# Designing a minibinder for a SpoVG family protein

The target is a SpoVG family protein from Sulfurihydrogenibium. Its site spans strands, loops and helical residues, mixing hydrophobic side chains with lysines and arginines.

Target sequence: MKVTQVNLFPFNTGRIGGRVRAVAEVVLDDLILIRDIKLIESKHGGLFLSFPKKRSGNKFVDVVEILENQQLEQIRRAVVDKYKEMMDVKPEENID

Starting binder, with 77 residues and two helices: SYYERSRRYFLNNFEDILESVYAVNLEMELEEARGASEGAKRRIEEREERKYQRSLQNAPGLKAEYERDFEEMRRAQ

Backbone model:
């Protein structure tokens, strides 16, 4: 499936001890909208996704799970690229 | 503007976001504890649940701090 839209809501969860940097919504093939995807910054600086969950006792269970790794990476890249576009200044050095 | 949409989303869903932060924290802690006993994993779950409940009890104060942060960002724009 193709990521056909990304909506991103950046915010800082540092006050509550969080590593969440944004919430994202993605549309797949213009057919499926997935909300409540969290963009997470790892301890070593990488960015990855946490998909929507629900509480089950003291645990959390994924409500949406992307079973195929290549599809998961495609979604992650689309969200990360959108985040960087919104937050970063485009580099211009050493293009030659 | 995405700033105003992000502010509105965050503040209107603050308790849900707070829960999500603890869900992510728990997921990361349990991943680091891969191979630990079920008792050790249960203690991690119970510890993170206590942290969550304490933060939830102070949710109005935490939300107010974030409202001030968003106002500071708005003025810097």
């Amino acid at each position: 499936m193709k990521v056909t839209q990304v909506n991103l809501f950046p915010f800082n969860t540092g006050r509550i001890g969080g590593r969440v940097r944004a919430v994202a919504e993605v549309v797949l093939d213009d057919l499926i909208l997935i909300r409540d995807i969290k963009l997470i910054e790892s301890k070593h600086g990488g960015l990855f996704l946490s998909f929507p969950k629900k509480r089950s006792g003291n645990k959390f269970v994924d409500v949406v799970e992307i079973l195929e790794n290549q599809q998961l990476e495609q979604i992650r890249r689309a969200v990360v690229d959108k985040y960087k576009e919104m937050m970063d200044v485009k580099p211009e050095e050493n293009i030659d | 503007s995405y700033y105003e949409r992000s502010r509105r989303y965050f503040l209107n869903n603050f308790e849900d976001i707070l829960e999500s932060v603890y869900a992510v924290n728990l997921e990361m802690e349990l991943e680091e504890a891969r191979g630990a006993s079920e008792g050790a994993k249960r203690r991690i779950e119970e510890r993170e649940e206590r942290k969550y409940q304490r933060s939830l009890q102070n949710a109005p104060g935490l939300k107010a701090e974030y409202e001030r942060d968003f106002e500071e960002m708005r003025r810097a724009q």

All structures here, and all judgments of whether binding rises, falls or holds, are computed rather than measured. Each variant is built from and compared with the reference, the best design so far. Only improvements are carried forward.

## S20K+E49Q

Problem: Binder Ser20 touches target Lys38, and binder Glu49 pairs with target Arg55. Does S20K+E49Q help or hurt?

Solution: Neither, by prediction. The pose shifts, the new lysine only grazes the target, and the salt bridge disappears. Fresh contacts elsewhere may compensate.

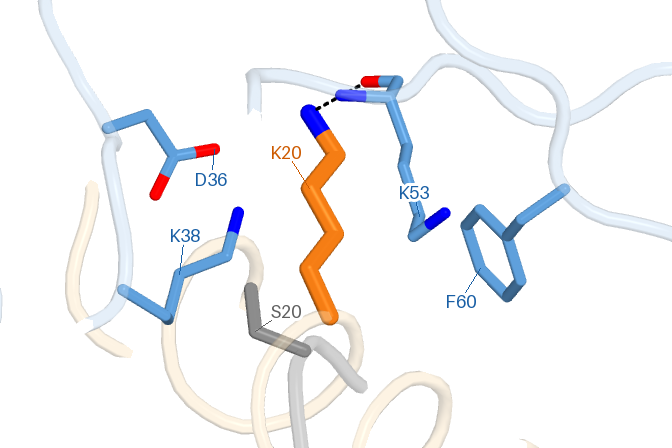
S20K, with the old side chain gray, the new one orange, and target Asp36, Lys38, Lys53 and Phe60 blue. The close-ups each come from a single predicted structure, whose polar contacts are dashed; some don't hold up in repeat predictions, and the text doesn't count them.

## L26K+Y66Q

Problem: Binder Leu26 rests on target Phe60, while binder Tyr66 hydrogen-bonds to the target backbone from Asn12 to Arg15. How does binding shift, if at all, with L26K+Y66Q?

Solution: Predicted binding holds about level. The binder repositions, leaving its lysine without a steady partner and bonding its glutamine to target Pro10's backbone.

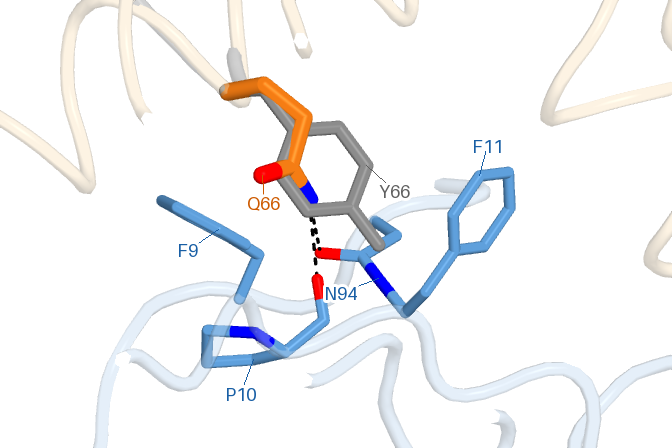
Y66Q near target Phe9, Pro10 and Phe11, with the old binder overlaid on the new pose.

## L18V+E27D

Problem: Binder Leu18 touches target Ile16, and binder Glu27 forms a salt bridge with target Lys53. Verdict on L18V+E27D?

Solution: Neutral, as computed. Both shorter side chains keep their partners, suggesting that chemistry matters more than length here.

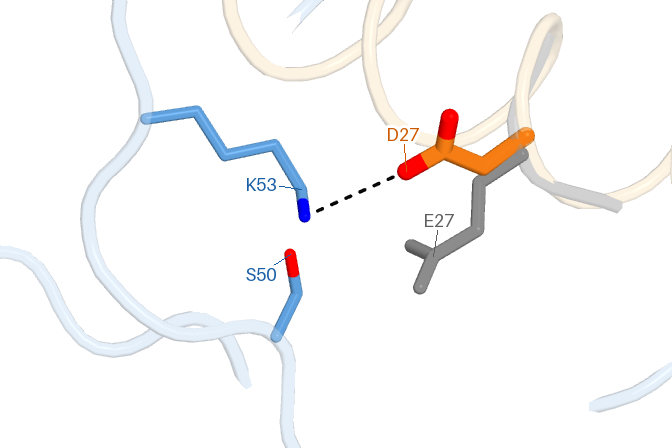
E27D beside target Ser50 and Lys53.

## V24L+E45L

Problem: Binder Val24 and Glu45 touch target Ile40 and Lys59, respectively. Does V24L+E45L help or hurt?

Solution: It hurts predicted binding. Binder Leu24 reaches target Lys38, Ile40 and Ser50, but the other leucine makes no lasting contact and the pose shifts. Extra local contacts need not mean a better fit.

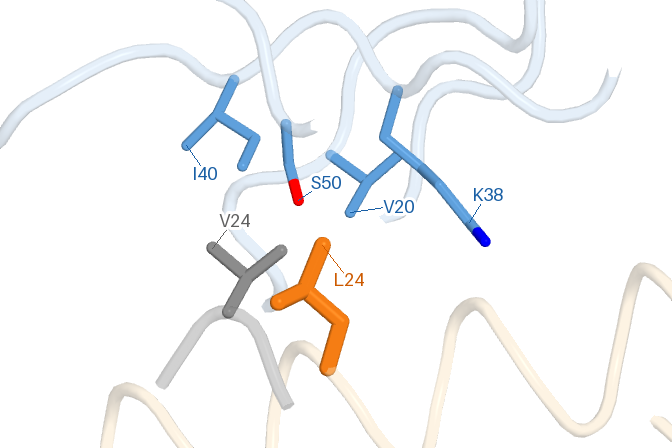
V24L among target Val20, Lys38, Ile40 and Ser50.

## E27K

Problem: Binder Glu27 pairs with target Lys53. How does binding respond to E27K?

Solution: It is predicted to fall, and the binder cannot be placed reliably. Reversing the charge probably turns attraction into repulsion.

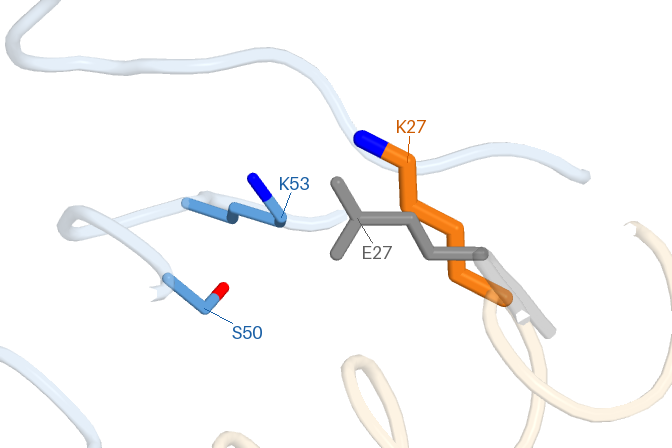
E27K with target Ser50 and Lys53.

## A23M+E46A

Problem: Binder Ala23 sits against target Phe60, and binder Glu46 brushes target Asn58. Verdict on A23M+E46A?

Solution: Neutral in the model. Methionine contacts target Lys53 and Phe60, but binder Glu19 and Leu26 leave that ring, perhaps cancelling the gain.

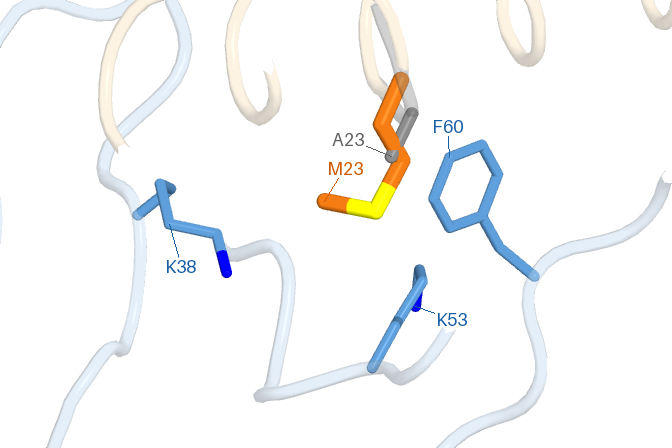
A23M near target Lys38, Lys53 and Phe60.

## Y2M+R5V+E19D

Problem: Binder Tyr2 touches target Met86, binder Arg5 grazes target Phe9, and binder Glu19 contacts target Arg55 and Phe60. Does Y2M+R5V+E19D help or hurt?

Solution: It is predicted to hurt. Methionine retains target Met86 and valine meets target Phe9, while aspartate keeps the salt bridge but loses target Phe60. That loss, or removing the tyrosine ring, could be responsible.

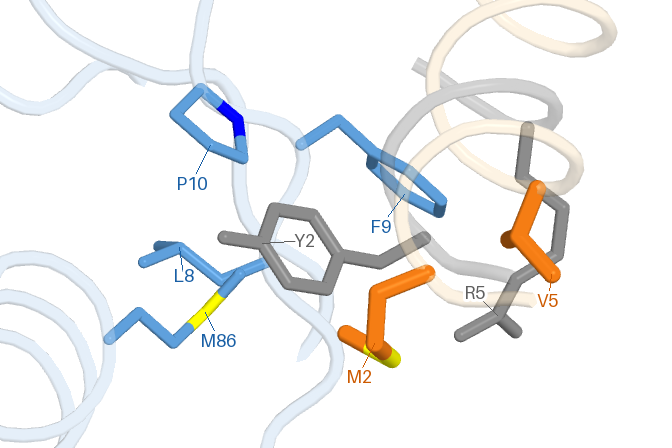
Y2M+R5V with target Leu8, Phe9, Pro10 and Met86.

## S20R+E27R+Y66L

Problem: Binder Ser20, Glu27 and Tyr66 meet the target's Lys38, Lys53 and Asn12–Arg15 loop, respectively. Does binding shift with S20R+E27R+Y66L?

Solution: It shifts downward in the prediction, with no dependable pose. Arginines facing lysines suggest repulsion again, though losing the tyrosine may contribute.

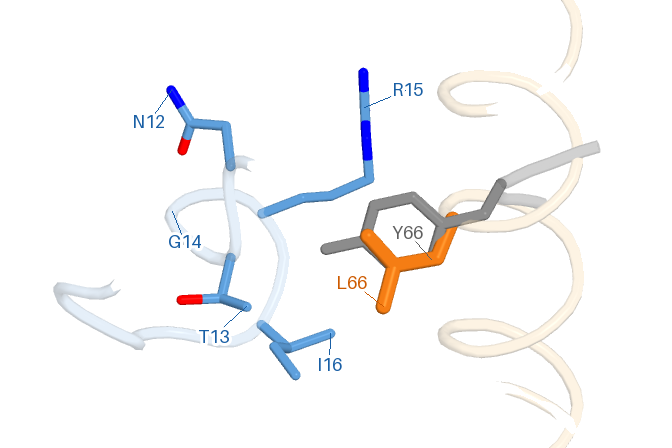
Y66L beside the target loop from Asn12 to Ile16.

## F10A+F14Y+E65K

Problem: Binder Phe10 lies on target Phe11, binder Phe14 lacks a steady partner, and binder Glu65 pairs with target Arg15. Verdict on F10A+F14Y+E65K?

Solution: Detrimental, as modelled. The binder docks differently, with alanine on target Phe9, tyrosine on target Phe11 and lysine paired with target Glu93. The removed ring and negative charge may have supported the original arrangement.

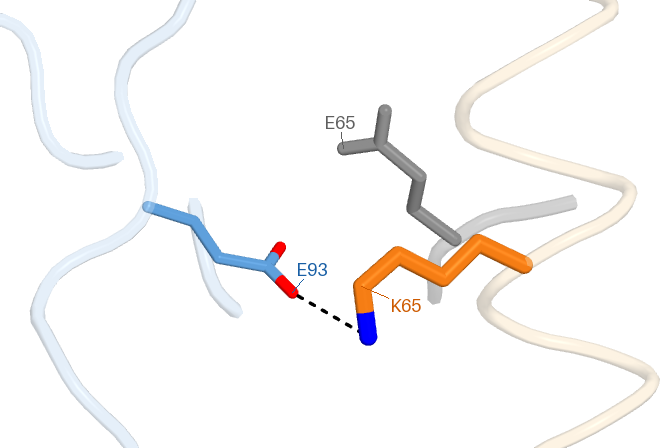
E65K and target Glu93, with the old binder overlaid on the new pose.

## F10W+E45W

Problem: Binder Phe10 and Glu45 touch target Phe11 and Lys59, respectively. Does F10W+E45W help or hurt?

Solution: Neither, computationally. In a shifted pose, binder Trp10 meets target Phe9 instead, and the other tryptophan finds no stable contact.

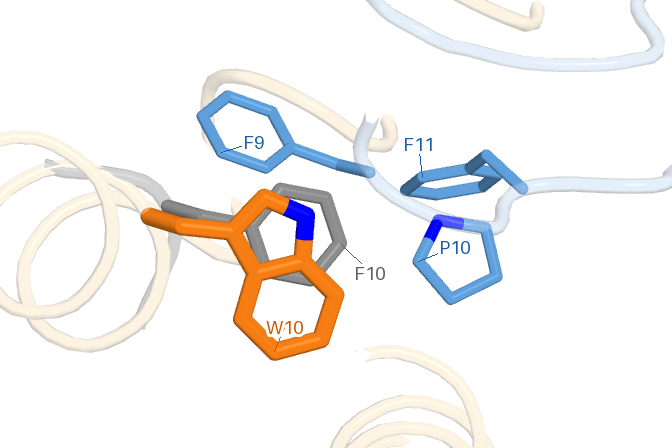
F10W near target Phe9, Pro10 and Phe11, with the old binder superimposed on the new pose.

## I17V+N25Q

Problem: Binder Ile17 rests on target Phe11, and binder Asn25 skims target Gly17. How does binding shift, if at all, with I17V+N25Q?

Solution: It is expected to stay about the same. Valine keeps target Phe11, and glutamine hydrogen-bonds to the target's Thr13 and Arg19 backbone. The pose shifts and sheds other contacts, possibly offsetting these bonds.

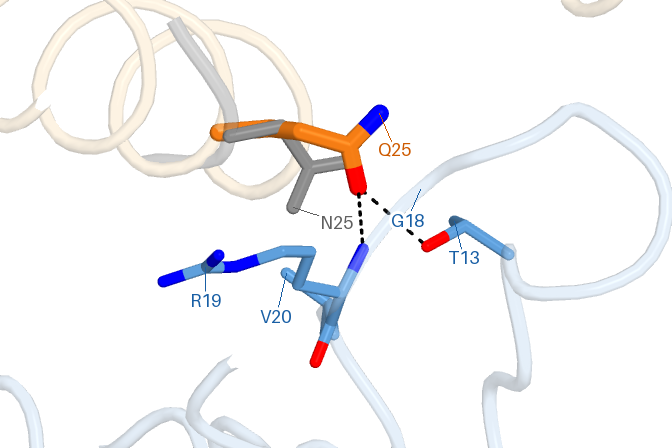
N25Q near target Thr13, Gly18, Arg19 and Val20, with the old binder overlaid on the new pose.

## A23Q

Problem: Binder Ala23 offers a methyl group to target Phe60. Verdict on A23Q?

Solution: Beneficial by prediction, so this variant becomes the reference. Glutamine lies against target Lys53 and Phe60 and hydrogen-bonds to target Ser50. Methionine made similar contacts without that bond in a neutral variant, so the polar tip may matter.

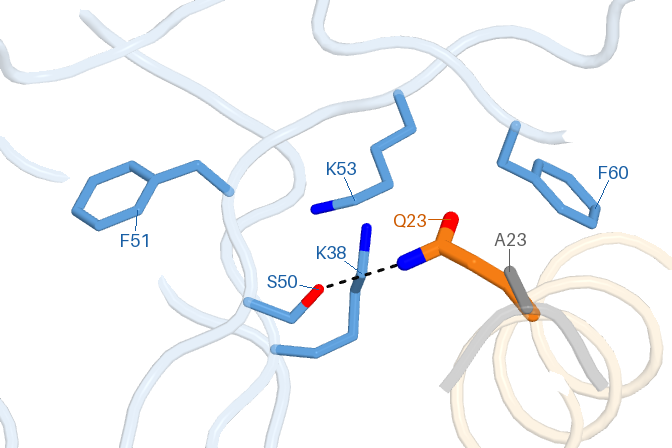
A23Q among target Ser50, Lys53 and Phe60.

## Y2W+V24I

Problem: Binder Tyr2 now touches target Pro10, Met86, Met87 and Asn94, while binder Val24 touches target Val20 and Ile40. Does Y2W+V24I help or hurt?

Solution: It helps predicted binding, and both substitutions join the reference. Tryptophan keeps target Met86, and isoleucine keeps target Ile40. Larger hydrophobic surfaces may fit better, but the contacts do not explain the gain.

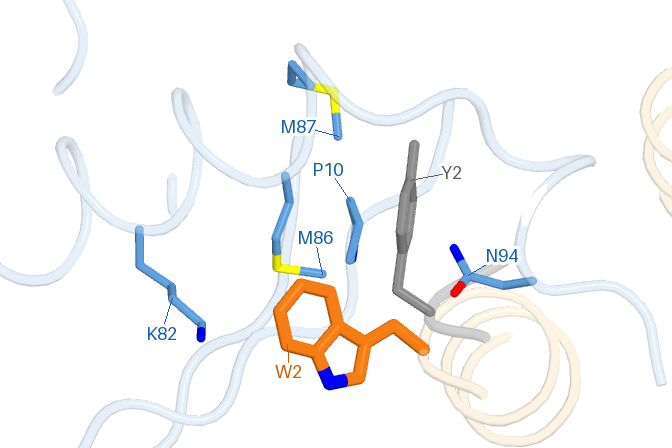
Y2W near target Pro10, Met86, Met87 and Asn94.

## A36G+S55R+Y66F

Problem: Binder Ala36, in the loop, and Ser55, in the second helix, have no steady target partners. Binder Tyr66 bonds to the backbone of target Asn12 and Arg15. How does binding respond to A36G+S55R+Y66F?

Solution: Computed binding shifts upward, and all three substitutions carry forward. Glycine stays uninvolved, while arginine leans on target Ile16 and bonds to its backbone. Phenylalanine lies against target Thr13, Arg15 and Ile16, suggesting that the hydroxyl is dispensable. No single substitution can be credited.

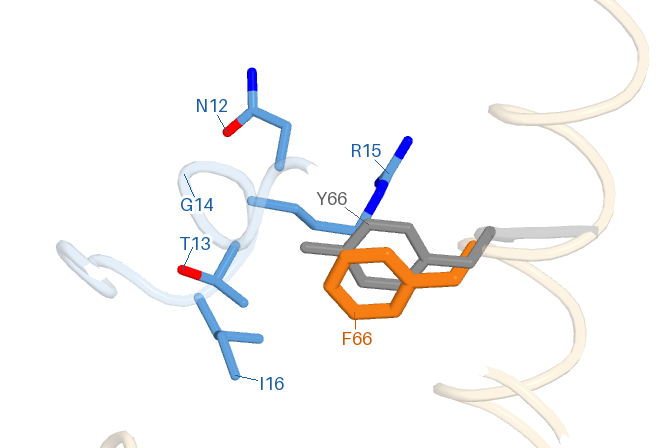
Y66F beside the target loop from Asn12 to Ile16.

## N25S+D69W

Problem: Binder Asn25 bonds to target Gly17's backbone, and binder Asp69 pairs with target Arg15. Verdict on N25S+D69W?

Solution: Predicted to be neutral. Tryptophan spreads over target Pro10, Phe11, Asn12, Arg15 and Met87, but both polar interactions vanish, apparently an even trade.

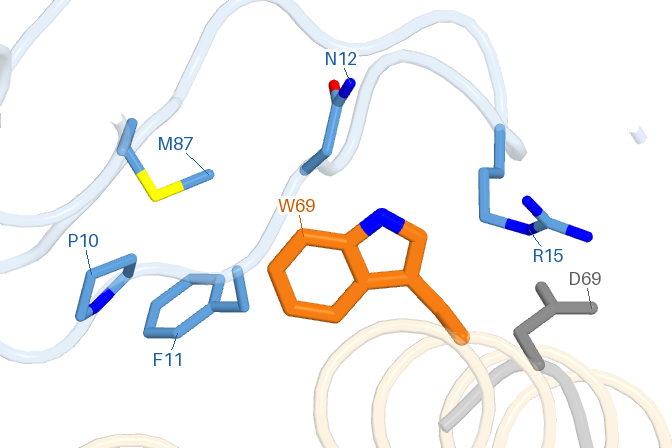
D69W among target Pro10, Phe11, Asn12, Arg15 and Met87.

## E19Y+V21D+N25Q

Problem: Binder Glu19 touches target Phe60, binder Val21 nestles against target Thr13, Ile16 and Gly18, and binder Asn25 bonds to target Gly17. Does E19Y+V21D+N25Q help or hurt?

Solution: It hurts predicted binding badly. In a shifted pose, tyrosine keeps target Phe60, while aspartate and glutamine hydrogen-bond to the target loop. Those bonds may not repay the cost of stripping water from a charge placed where valine sat.

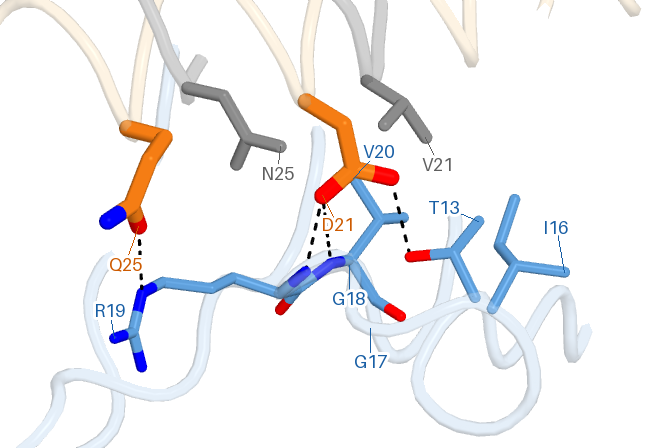
V21D+N25Q with target Thr13 and Ile16 through Val20.

## W2Q+I24V+R55L

Problem: In the current reference, binder Trp2 covers target Pro10, Met86, Met87 and Asn94. Binder Ile24 and Arg55 meet target Ile40 and Ile16, respectively. Does binding shift with W2Q+I24V+R55L?

Solution: Predicted binding drops sharply. Glutamine retains only target Met86, valine still touches target Ile40, and leucine touches target Ile16 without the backbone bond. Reduced packing and lost hydrogen bonding plausibly add up.

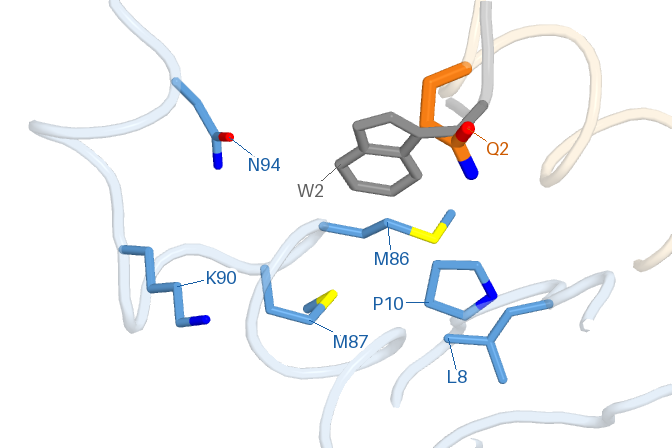
W2Q near target Pro10, Met86, Met87 and Asn94.

## What this target wants from a binder

The best design carries Y2W+A23Q+V24I+A36G+S55R+Y66F. It is predicted to bind far better than the start, with a confidently modelled interface.

Final sequence: SWYERSRRYFLNNFEDILESVYQINLEMELEEARGGSEGAKRRIEEREERKYQRRLQNAPGLKAEFERDFEEMRRAQ

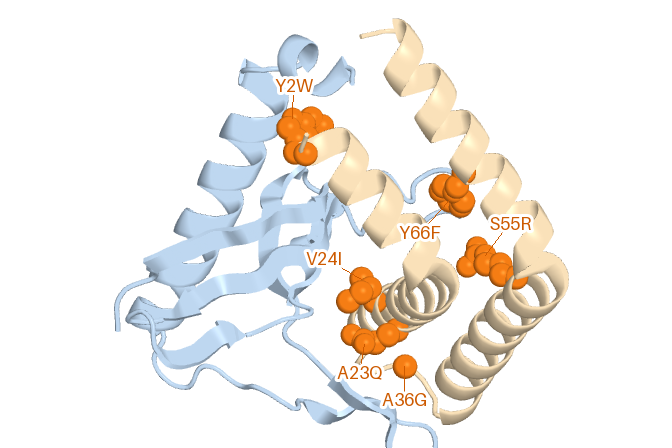
The final complex, with the target pale blue, the binder pale orange and side chains that differ from the start as orange spheres.

Along the binder's first helix, the predictions favor hydrophobic coverage: tryptophan at position 2 against target Met86 and Met87, aromatics at 9 and 10 against target Phe9 and Phe11, valine at 21 against target Ile16, and isoleucine at 24 against target Ile40. They also favor glutamine at 23, the only gain isolated to one substitution, although its bond to target Ser50 is absent from the final model.

On the second helix, they favor a design that holds the target's Thr13–Ile16 loop with arginine at 55 and phenylalanine at 66, while acidic residues at 65 and 69 pair with target Arg15. Position 69 also appears to tolerate tryptophan.

The predictions argue against positive charge at binder position 27, near target Lys53. Less certainly, since these substitutions come in groups, they disfavor aspartate at 21, lysine at 65, and removing the rings at 2 or 10.